# Side-chain changes in a nanobody directed at a J domain-containing protein

The target was a J domain-containing protein from Pseudomonadota.

Target sequence: MLKWLLLLAIVYAAWRFLRPAPKRQRSPLAEARALLGVTHDADEAAIRAAHRRLISEIHPDRGGSPERARQANAARDTLLARLRRD

Starting nanobody, numbered sequentially along the chain: DVQLVESGGGLVQAGGSLGLSCAASGTISSIGWMGWYRQAPGKQREMVATSLDPSIIRYADSAKGRFTISRDNAKNTVYLQMNSLKPEDTAVYYCNYLDFSGSYGYTNYWGQGTQVTVSS

A model of the two together, with the target as the first chain:
């Protein structure tokens, strides 16, 4: 009887330790920097150059999507707004 | 709102050259593709050449080596120099601006088109 309870506890503990770690929600700034491939100290010119490089791959005739374009534009706007902080 | 006005079309003999220009009016940003498409009768509209900036240019295979796109952002104008023209280049040529400056993804703007006719 006790051996079965110990086995269940071991199985539960193993299942508990093997569960994937929960994903952390990145901040909007971190997501925007990751999307554009810029560092946190990027200036306006670096942000605009990174955005231009990304949109060079986003053309509807070559499989570009409106969603990817919206994401690129939102990332540009988020980072530019941060640079204009008071 | 953006309006595109093409010019430079006309009749030319095979082997000849023709330059097209397209001026954008209204408020335009430097953030977007400007270029040229063409449509021959009974065919689908196809890309000819497009430019994001002076260093990022795309050509259709049919245009490589014969056509040259250039862009003057100060004048909001794009040019297409067409050399060694062939009868199969006969089409209506459309200016296109694909704008990425807003938050909506992209917005397409088209000109009214200019006829290019290449006689044999």
């Amino acid at each position: 009887m006790l051996k079965w309870l110990l086995l269940l506890a071991i199985v539960y503990a193993a299942w508990r330790f093997l569960r994937p770690a929960p994903k952390r929600q990145r901040s909007p700034l971190a997501e925007a920097r990751a999307l554009l491939g810029v560092t946190h100290d990027a200036d306006e010119a670096a942000i605009r150059a990174a955005h231009r490089r990304l949109i060079s791959e986003i053309h509807p005739d070559r499989g570009g999507s409106p969603e990817r374009a919206r994401q690129a534009n939102a990332a540009r706007d988020t980072l530019l707004a941060r640079l204009r902080r008071d | 709102d953006v309006q595109l006005v093409e010019s430079g079309g006309g009749l030319v003999q095979a082997g000849g050259s023709l330059g097209l220009s397209c001026a954008a009016s209204g408020t335009i940003s430097s953030i977007g593709w400007m270029g040229w498409y063409r449509q021959a009768p009974g065919k689908q509209r196809e890309m000819v050449a497009t430019s994001l900036d002076p260093s990022i240019i795309r050509y259709a295979d049919s245009a490589k080596g014969r056509f040259t796109i250039s862009r003057d952002n100060a004048k909001n104008t794009v040019y297409l120099q067409m050399n060694s023209l062939k009868p199969e280049d006969t089409a209506v040529y459309y200016c296109n601006y694909l704008d990425f400056s807003g938050s909506y993804g992209y917005t397409n703007y088209w000109g009214q088109g200019t006829q290019v006719t290449v006689s044999s």

All structures and binding effects described here were predicted by a model, and none is an experimental finding.

## I31D/W33Y

Owing to I31D/W33Y, the complex was predicted to strengthen. In CDR1, I31 had only grazed the target, whereas D31 formed salt bridges with target R48 and R76 and rested against H51. W33 had lain against target S56 and H59; Y33 kept the H59 contact and hydrogen-bonded to R62 and the backbone of I55 and S56. Both changes plausibly suited this polar, arginine-rich surface, although their contributions could not be separated. The variant became the incumbent, the best design so far and the basis for further changes.

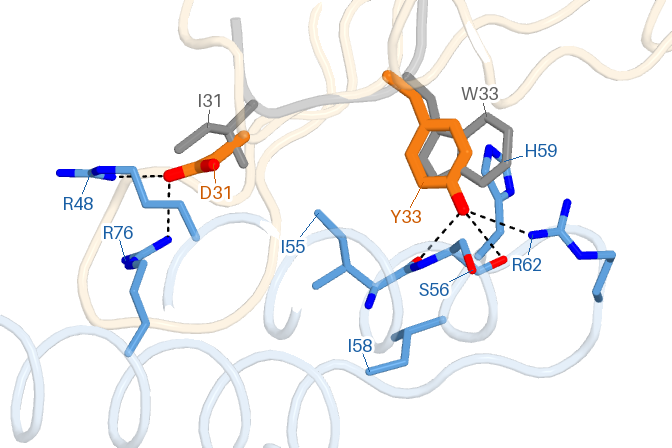
I31D/W33Y, with old side chains in gray, new ones in orange, and target residues including R48, H59, R62 and R76 in blue. The close-ups each come from a single predicted structure, whose polar contacts are dashed; some don't hold up in repeat predictions, and the text doesn't count them.

## F100M/Y104W

Variant F100M/Y104W, assessed against the target, showed a large loss in predicted affinity and was discarded. In CDR3, F100 had nestled against target I55, I58 and A69 while its backbone bonded to N73 and R76. Binder Y104 had also made a backbone bond to target N73. The variant could not be placed reliably, so loss of the aromatic fit at position 100 was only a possible cause.

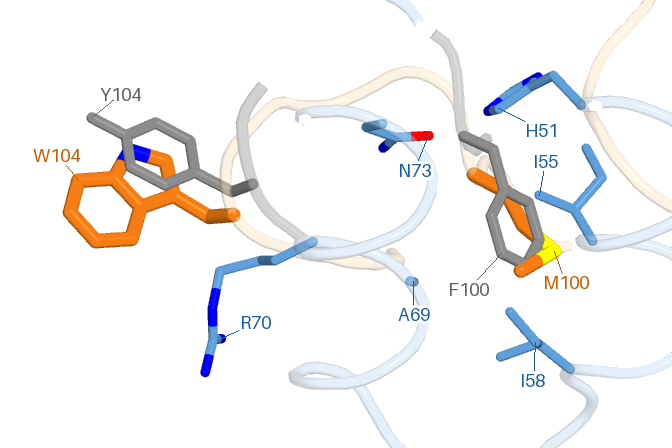
F100M/Y104W beside target I55, I58, A69, R70 and N73.

## Y33L/F100H

Carrying Y33L/F100H, the nanobody was expected to bind far more weakly than the incumbent, which was retained. No dependable bound structure emerged. Leucine lacks the hydroxyl that Y33 offered for hydrogen bonding, and histidine is more polar than the phenylalanine that had met the target's hydrophobic patch, so either change could have contributed.

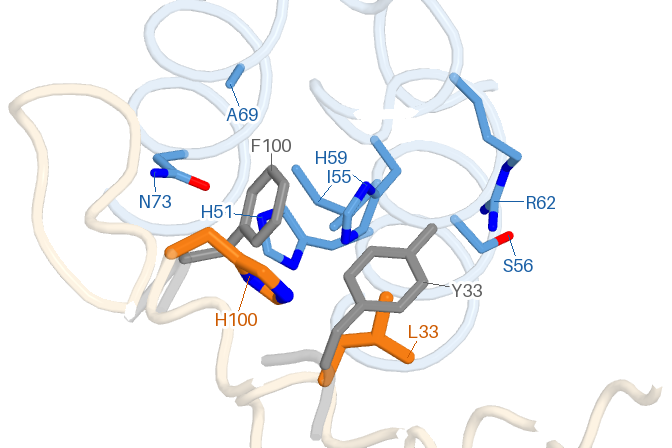
Y33L/F100H with target I55, H59, R62 and A69.

## Y106W

Y106W rendered the nanobody a more potent binder in the model and was carried forward. In CDR3, Y106 had contacted target P60, S65, P66 and A69 and hydrogen-bonded to the G64 backbone. Tryptophan gave up that bond but kept the other contacts and extended its packing to target I58 and G64. Broader coverage of this proline-containing loop apparently outweighed the hydrogen bond.

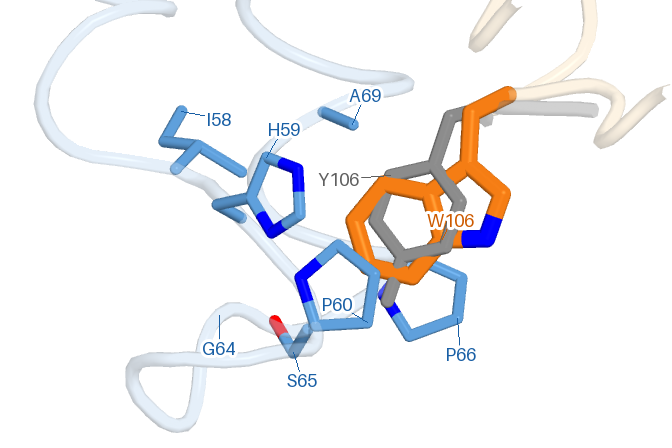
Y106W against target I58, P60, G64, P66 and A69.

## D31E/I56L/F100W

The D31E/I56L/F100W variant's computed binding fell far below that of the incumbent, and the changes were dropped. Previously, D31 had paired with target R48 and R76, I56 in CDR2 had touched target S56, and F100 had occupied the hydrophobic patch. Each change preserved chemical class while altering length, branching or bulk. This suggested a demanding fit, but the binding geometry was too uncertain to implicate any one change.

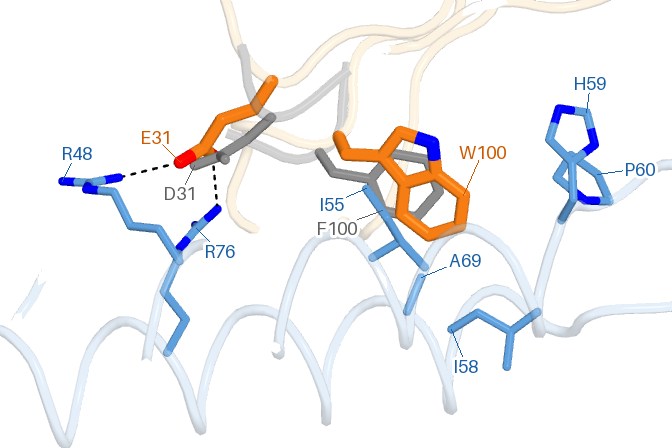
D31E and F100W with target R48, I55, I58, A69 and R76.

## S30R

The S30R variant's predicted engagement with the target remained about steady. S30 in CDR1 had scarcely reached target R52, and arginine placed a second positive charge near it. The flexible side chain may have limited the repulsion. The incumbent was kept.

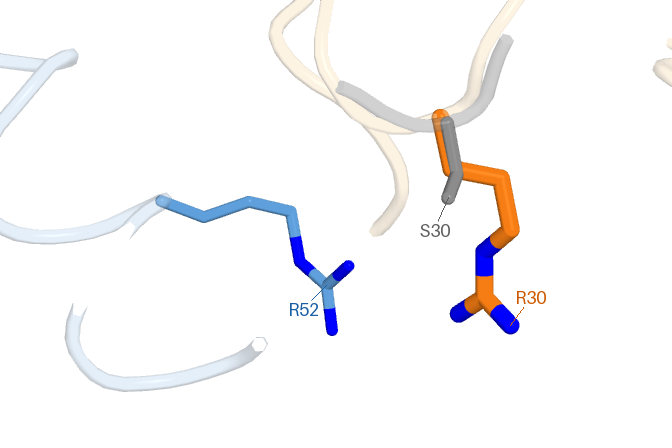
S30R next to target R52.

## L52P/S101E

With L52P/S101E, the modelled complex weakened greatly, and neither change was kept. L52 in CDR2 had leaned on target I55 and S56, while the backbone of S101 in CDR3 had bonded to target R76. The new contacts could not be established. Proline may have removed packing or distorted CDR2, but an effect of the glutamate could not be excluded.

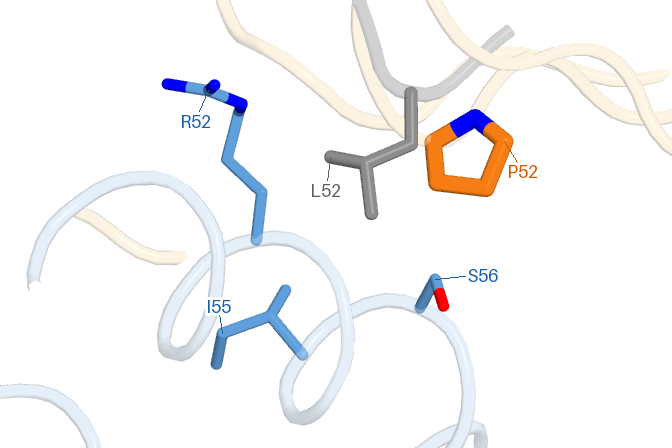
L52P beside target R52, I55 and S56.

## L52F/G105P

Variant L52F/G105P registered a large loss in computed affinity and was set aside. Its position on the target was unresolved. Phenylalanine may have been too bulky where L52 had met the target helix. Alternatively, proline, which restricts the backbone and lacks an amide hydrogen, may have disrupted the backbone bond from G105 in CDR3 to target N73.

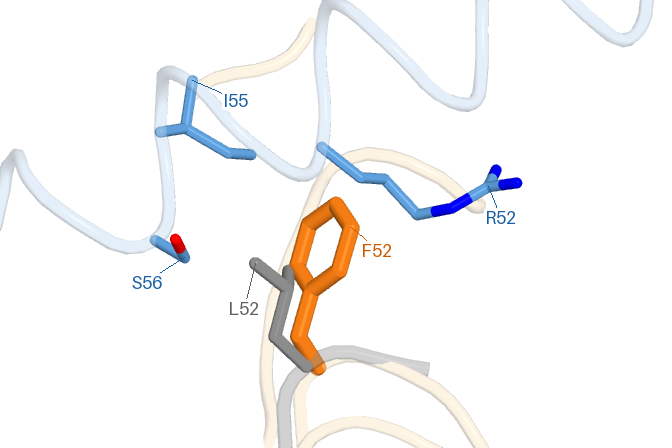
L52F, laid onto the earlier design's pose, with target R52, I55 and S56.

## Y104S

Carrying Y104S, the nanobody was predicted to bind much like the incumbent, which stayed in place. Serine preserved the backbone bond to target N73, suggesting that the aromatic ring was dispensable. A salt bridge appeared between binder D53 and target R52 without evident net benefit.

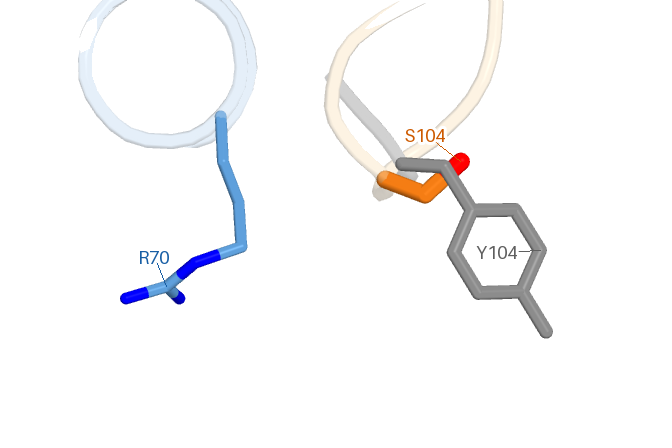
Y104S near target R70.

## S30R/P54E/Y104S

S30R/P54E/Y104S raised the nanobody's predicted binding potency, and this variant became the incumbent. R30 again approached target R52, S104 kept its backbone bond, and binder D53 again paired with target R52. Position 54 in CDR2 made no persistent contact before or after. Since the other changes had each been neutral alone, the gain presumably arose from P54E or from the combination; the contacts did not reveal how.

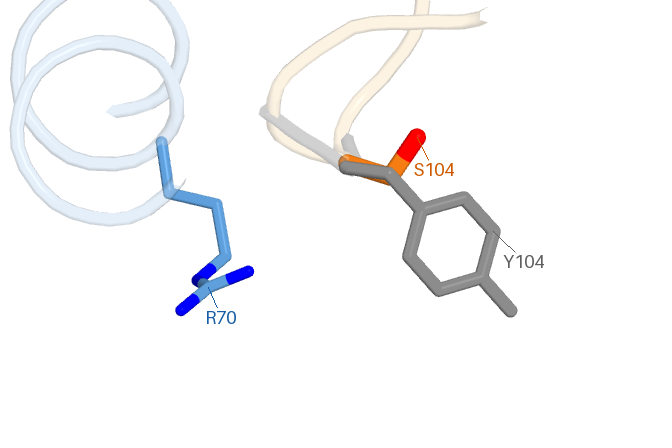
The Y104S change of S30R/P54E/Y104S, with target R70.

## R30S/Y33W/W106Y

In predicted binding, the R30S/Y33W/W106Y variant greatly underperformed the incumbent and was rejected. All three positions had reverted to their starting residues. S30 barely reached target R52, W33 lacked the tyrosine's hydrogen bonds, and Y106 lost the packing against target I58 and G64. The result was consistent with undoing earlier gains, although the loss could not be apportioned.

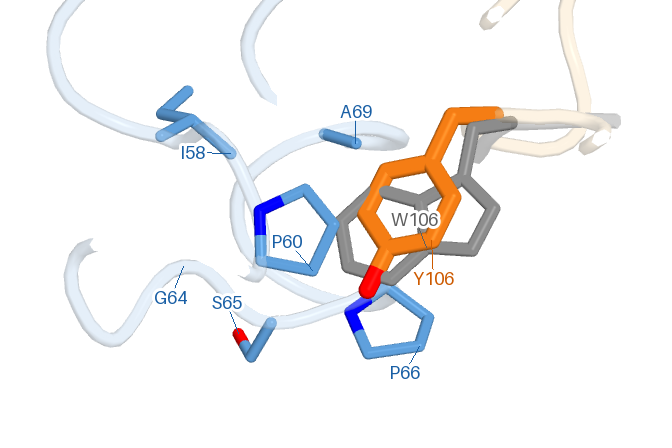
W106Y with target I58, P60, G64, P66 and A69.

## R58W

The R58W variant's modelled engagement with the target faded, so arginine was retained. R58 in CDR2 had lain against target R62 despite their like charges. Tryptophan removed that repulsion and contacted target S56, H59 and R62, but binder Y33 lost its hydrogen bond to R62. Disturbing this neighbouring bond may have cost more than the added packing returned.

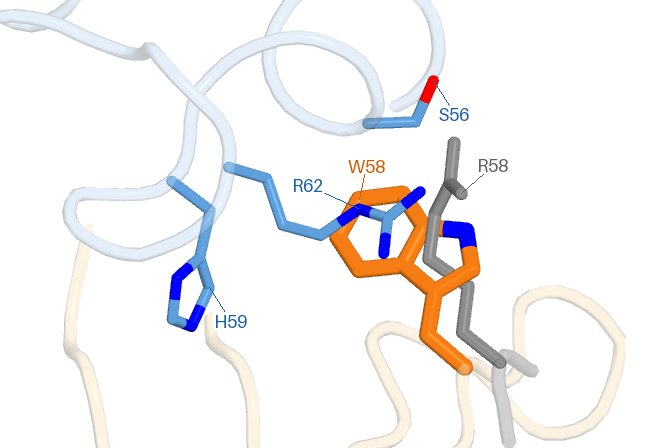
R58W beside target S56, H59 and R62.

## Y33H/G102Y

Owing to Y33H/G102Y, the complex was computed to weaken, and the incumbent stood. H33 still touched target S56 and H59 and bonded to the I55 backbone, but lost the bonds to S56 and R62. In CDR3, Y102 preserved glycine's backbone bonds to target N73 and R76. Binder R58 gained a bond to the target S56 backbone, and binder W106 reached target H59. Histidine's shorter reach offered a plausible explanation, though Y33H was not tested alone.

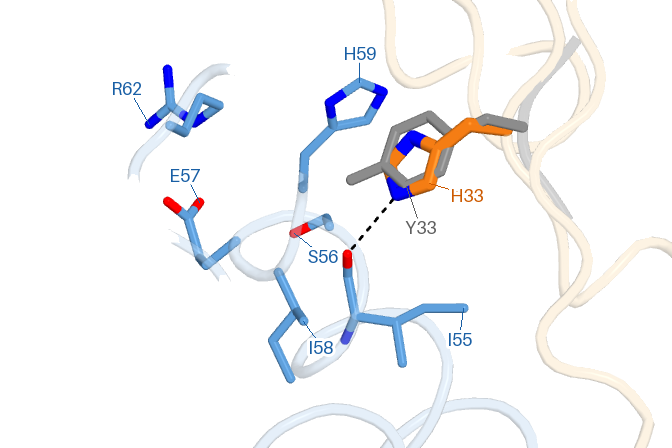
Y33H with target I55, S56, H59 and R62.

## R30S

Variant R30S showed a loss in predicted affinity and was not adopted. Serine removed the like charge near target R52 and left only a marginal contact, which did not explain the decline. Because S30R had earlier been neutral, the value of arginine apparently depended on the surrounding binder sequence, which now included E54 and S104.

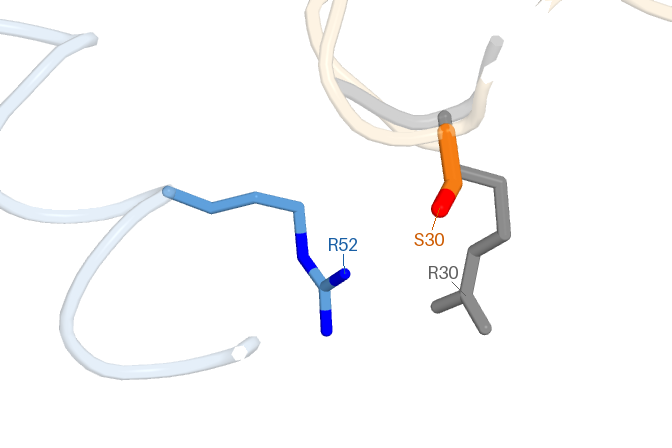
R30S next to target R52.

## S55D/T107R

Carrying S55D/T107R, the nanobody was expected to bind more strongly than the incumbent and replaced it. Neither position 55 in CDR2 nor position 107 in CDR3 contacted the target consistently, before or after. Binder W106 gained packing against target H59, but this had also occurred in less favoured variants, so the contacts left the improvement largely unexplained.

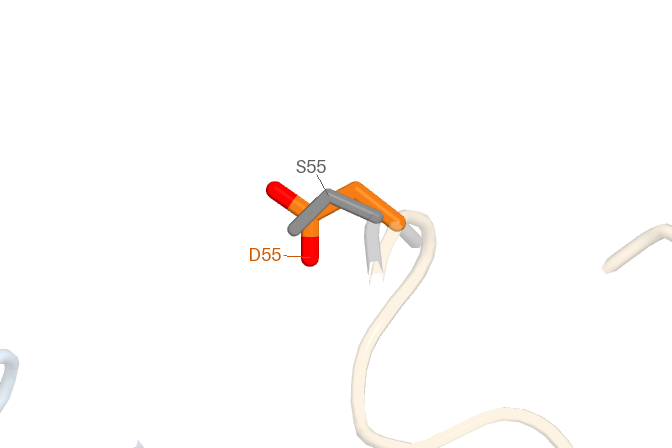
S55D, with no target residue close enough to be drawn.

## W106V

W106V rendered the nanobody far less potent in predicted binding, and tryptophan was kept. W106 had spanned target I58, H59, P60, G64, S65, P66 and A69; with valine, no reliable arrangement of the complex was found. The small, branched side chain probably could not cover this broad surface as tryptophan, and to a lesser degree tyrosine, had done.

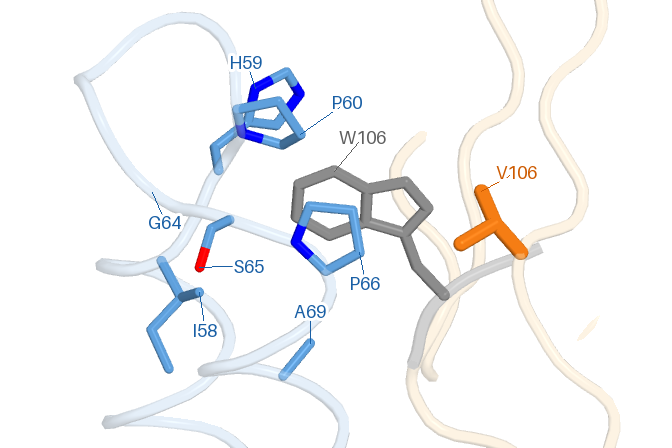
W106V with target I58, H59, P60, P66 and A69.

## R30D/D31Y

The R30D/D31Y variant's computed binding lagged far behind that of the incumbent, which was retained. R30 had rested against target R52, whereas D30 hardly touched it despite its complementary charge. Y31 contacted target R48, H51 and R76 and hydrogen-bonded to R48, but forfeited the salt bridges that D31 by then made with target R48, R52 and R76. Extra packing by binder Y33 and L52 apparently could not offset these combined losses.

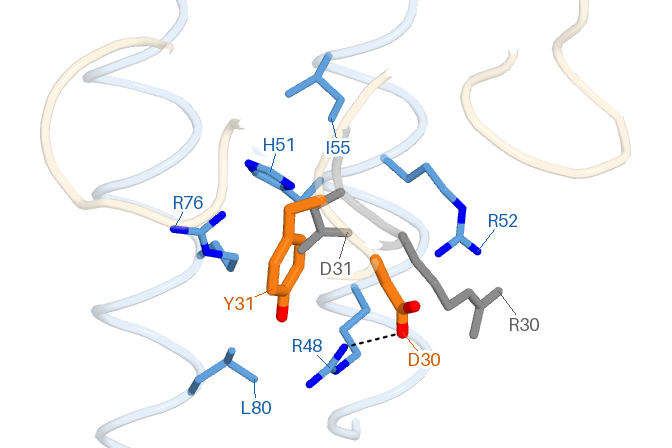
R30D/D31Y among target R48, H51, R52 and R76.

## R30W/G105Y

The R30W/G105Y variant's engagement with the target was predicted to fade sharply, leaving the incumbent unchanged. The model gave no trustworthy placement. Tryptophan replaced the arginine beside target R52, and tyrosine added bulk where the G105 backbone had bonded to target N73. Crowding at position 105 was plausible but remained unproven.

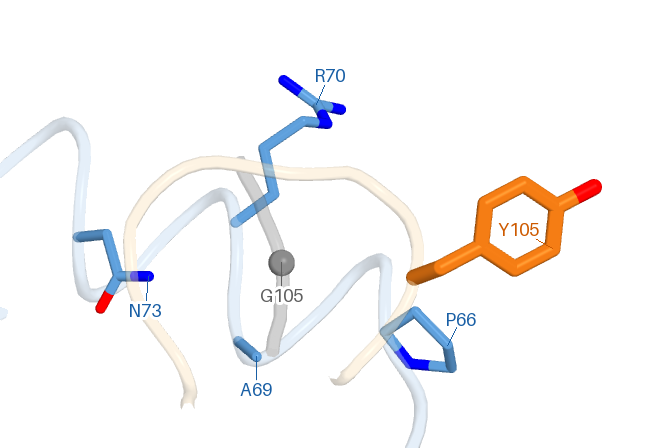
G105Y, laid onto the earlier design's pose, with target P66, A69, R70 and N73.

## The final design and the target's preferences

The best design carried S30R/I31D/W33Y/P54E/S55D/Y104S/Y106W/T107R. It was predicted to bind far better than the starting nanobody, with a confidently modelled interface.

Final sequence: DVQLVESGGGLVQAGGSLGLSCAASGTISRDGYMGWYRQAPGKQREMVATSLDEDIIRYADSAKGRFTISRDNAKNTVYLQMNSLKPEDTAVYYCNYLDFSGSSGWRNYWGQGTQVTVSS

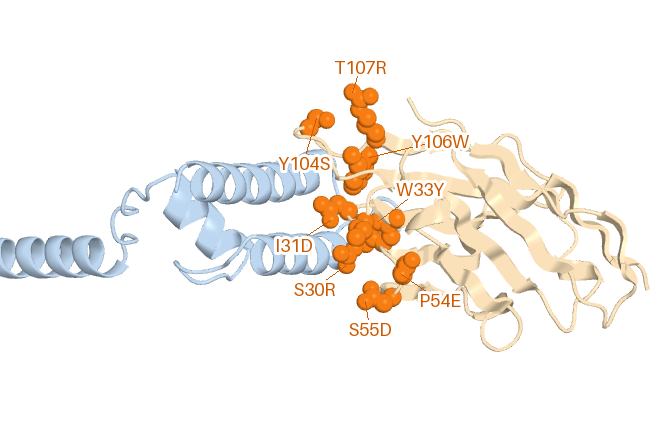
The final complex, with the target in pale blue, the binder in pale orange, and side chains that differ from the start as orange spheres.

The predictions favoured a binder with aspartate at 31 facing target R48, R52 and R76, tyrosine at 33 bonding to the target backbone and R62, and tryptophan at 106 covering the target loop around P60. Binder F100 met the hydrophobic patch of target I55, I58 and A69, while the CDR3 backbone bonded to target N73 and R76. In support, binder L52 lay against target I55 and S56, binder D53 paired with target R52, and framework Y37 bonded to target D61.

The predictions also favoured keeping binder R30 and R58 in this design despite nearby positive charges, and argued against shrinking W106. Replacing binder D31, Y33, L52, F100 or G105 was consistently disfavoured as well, although each was altered only alongside other changes.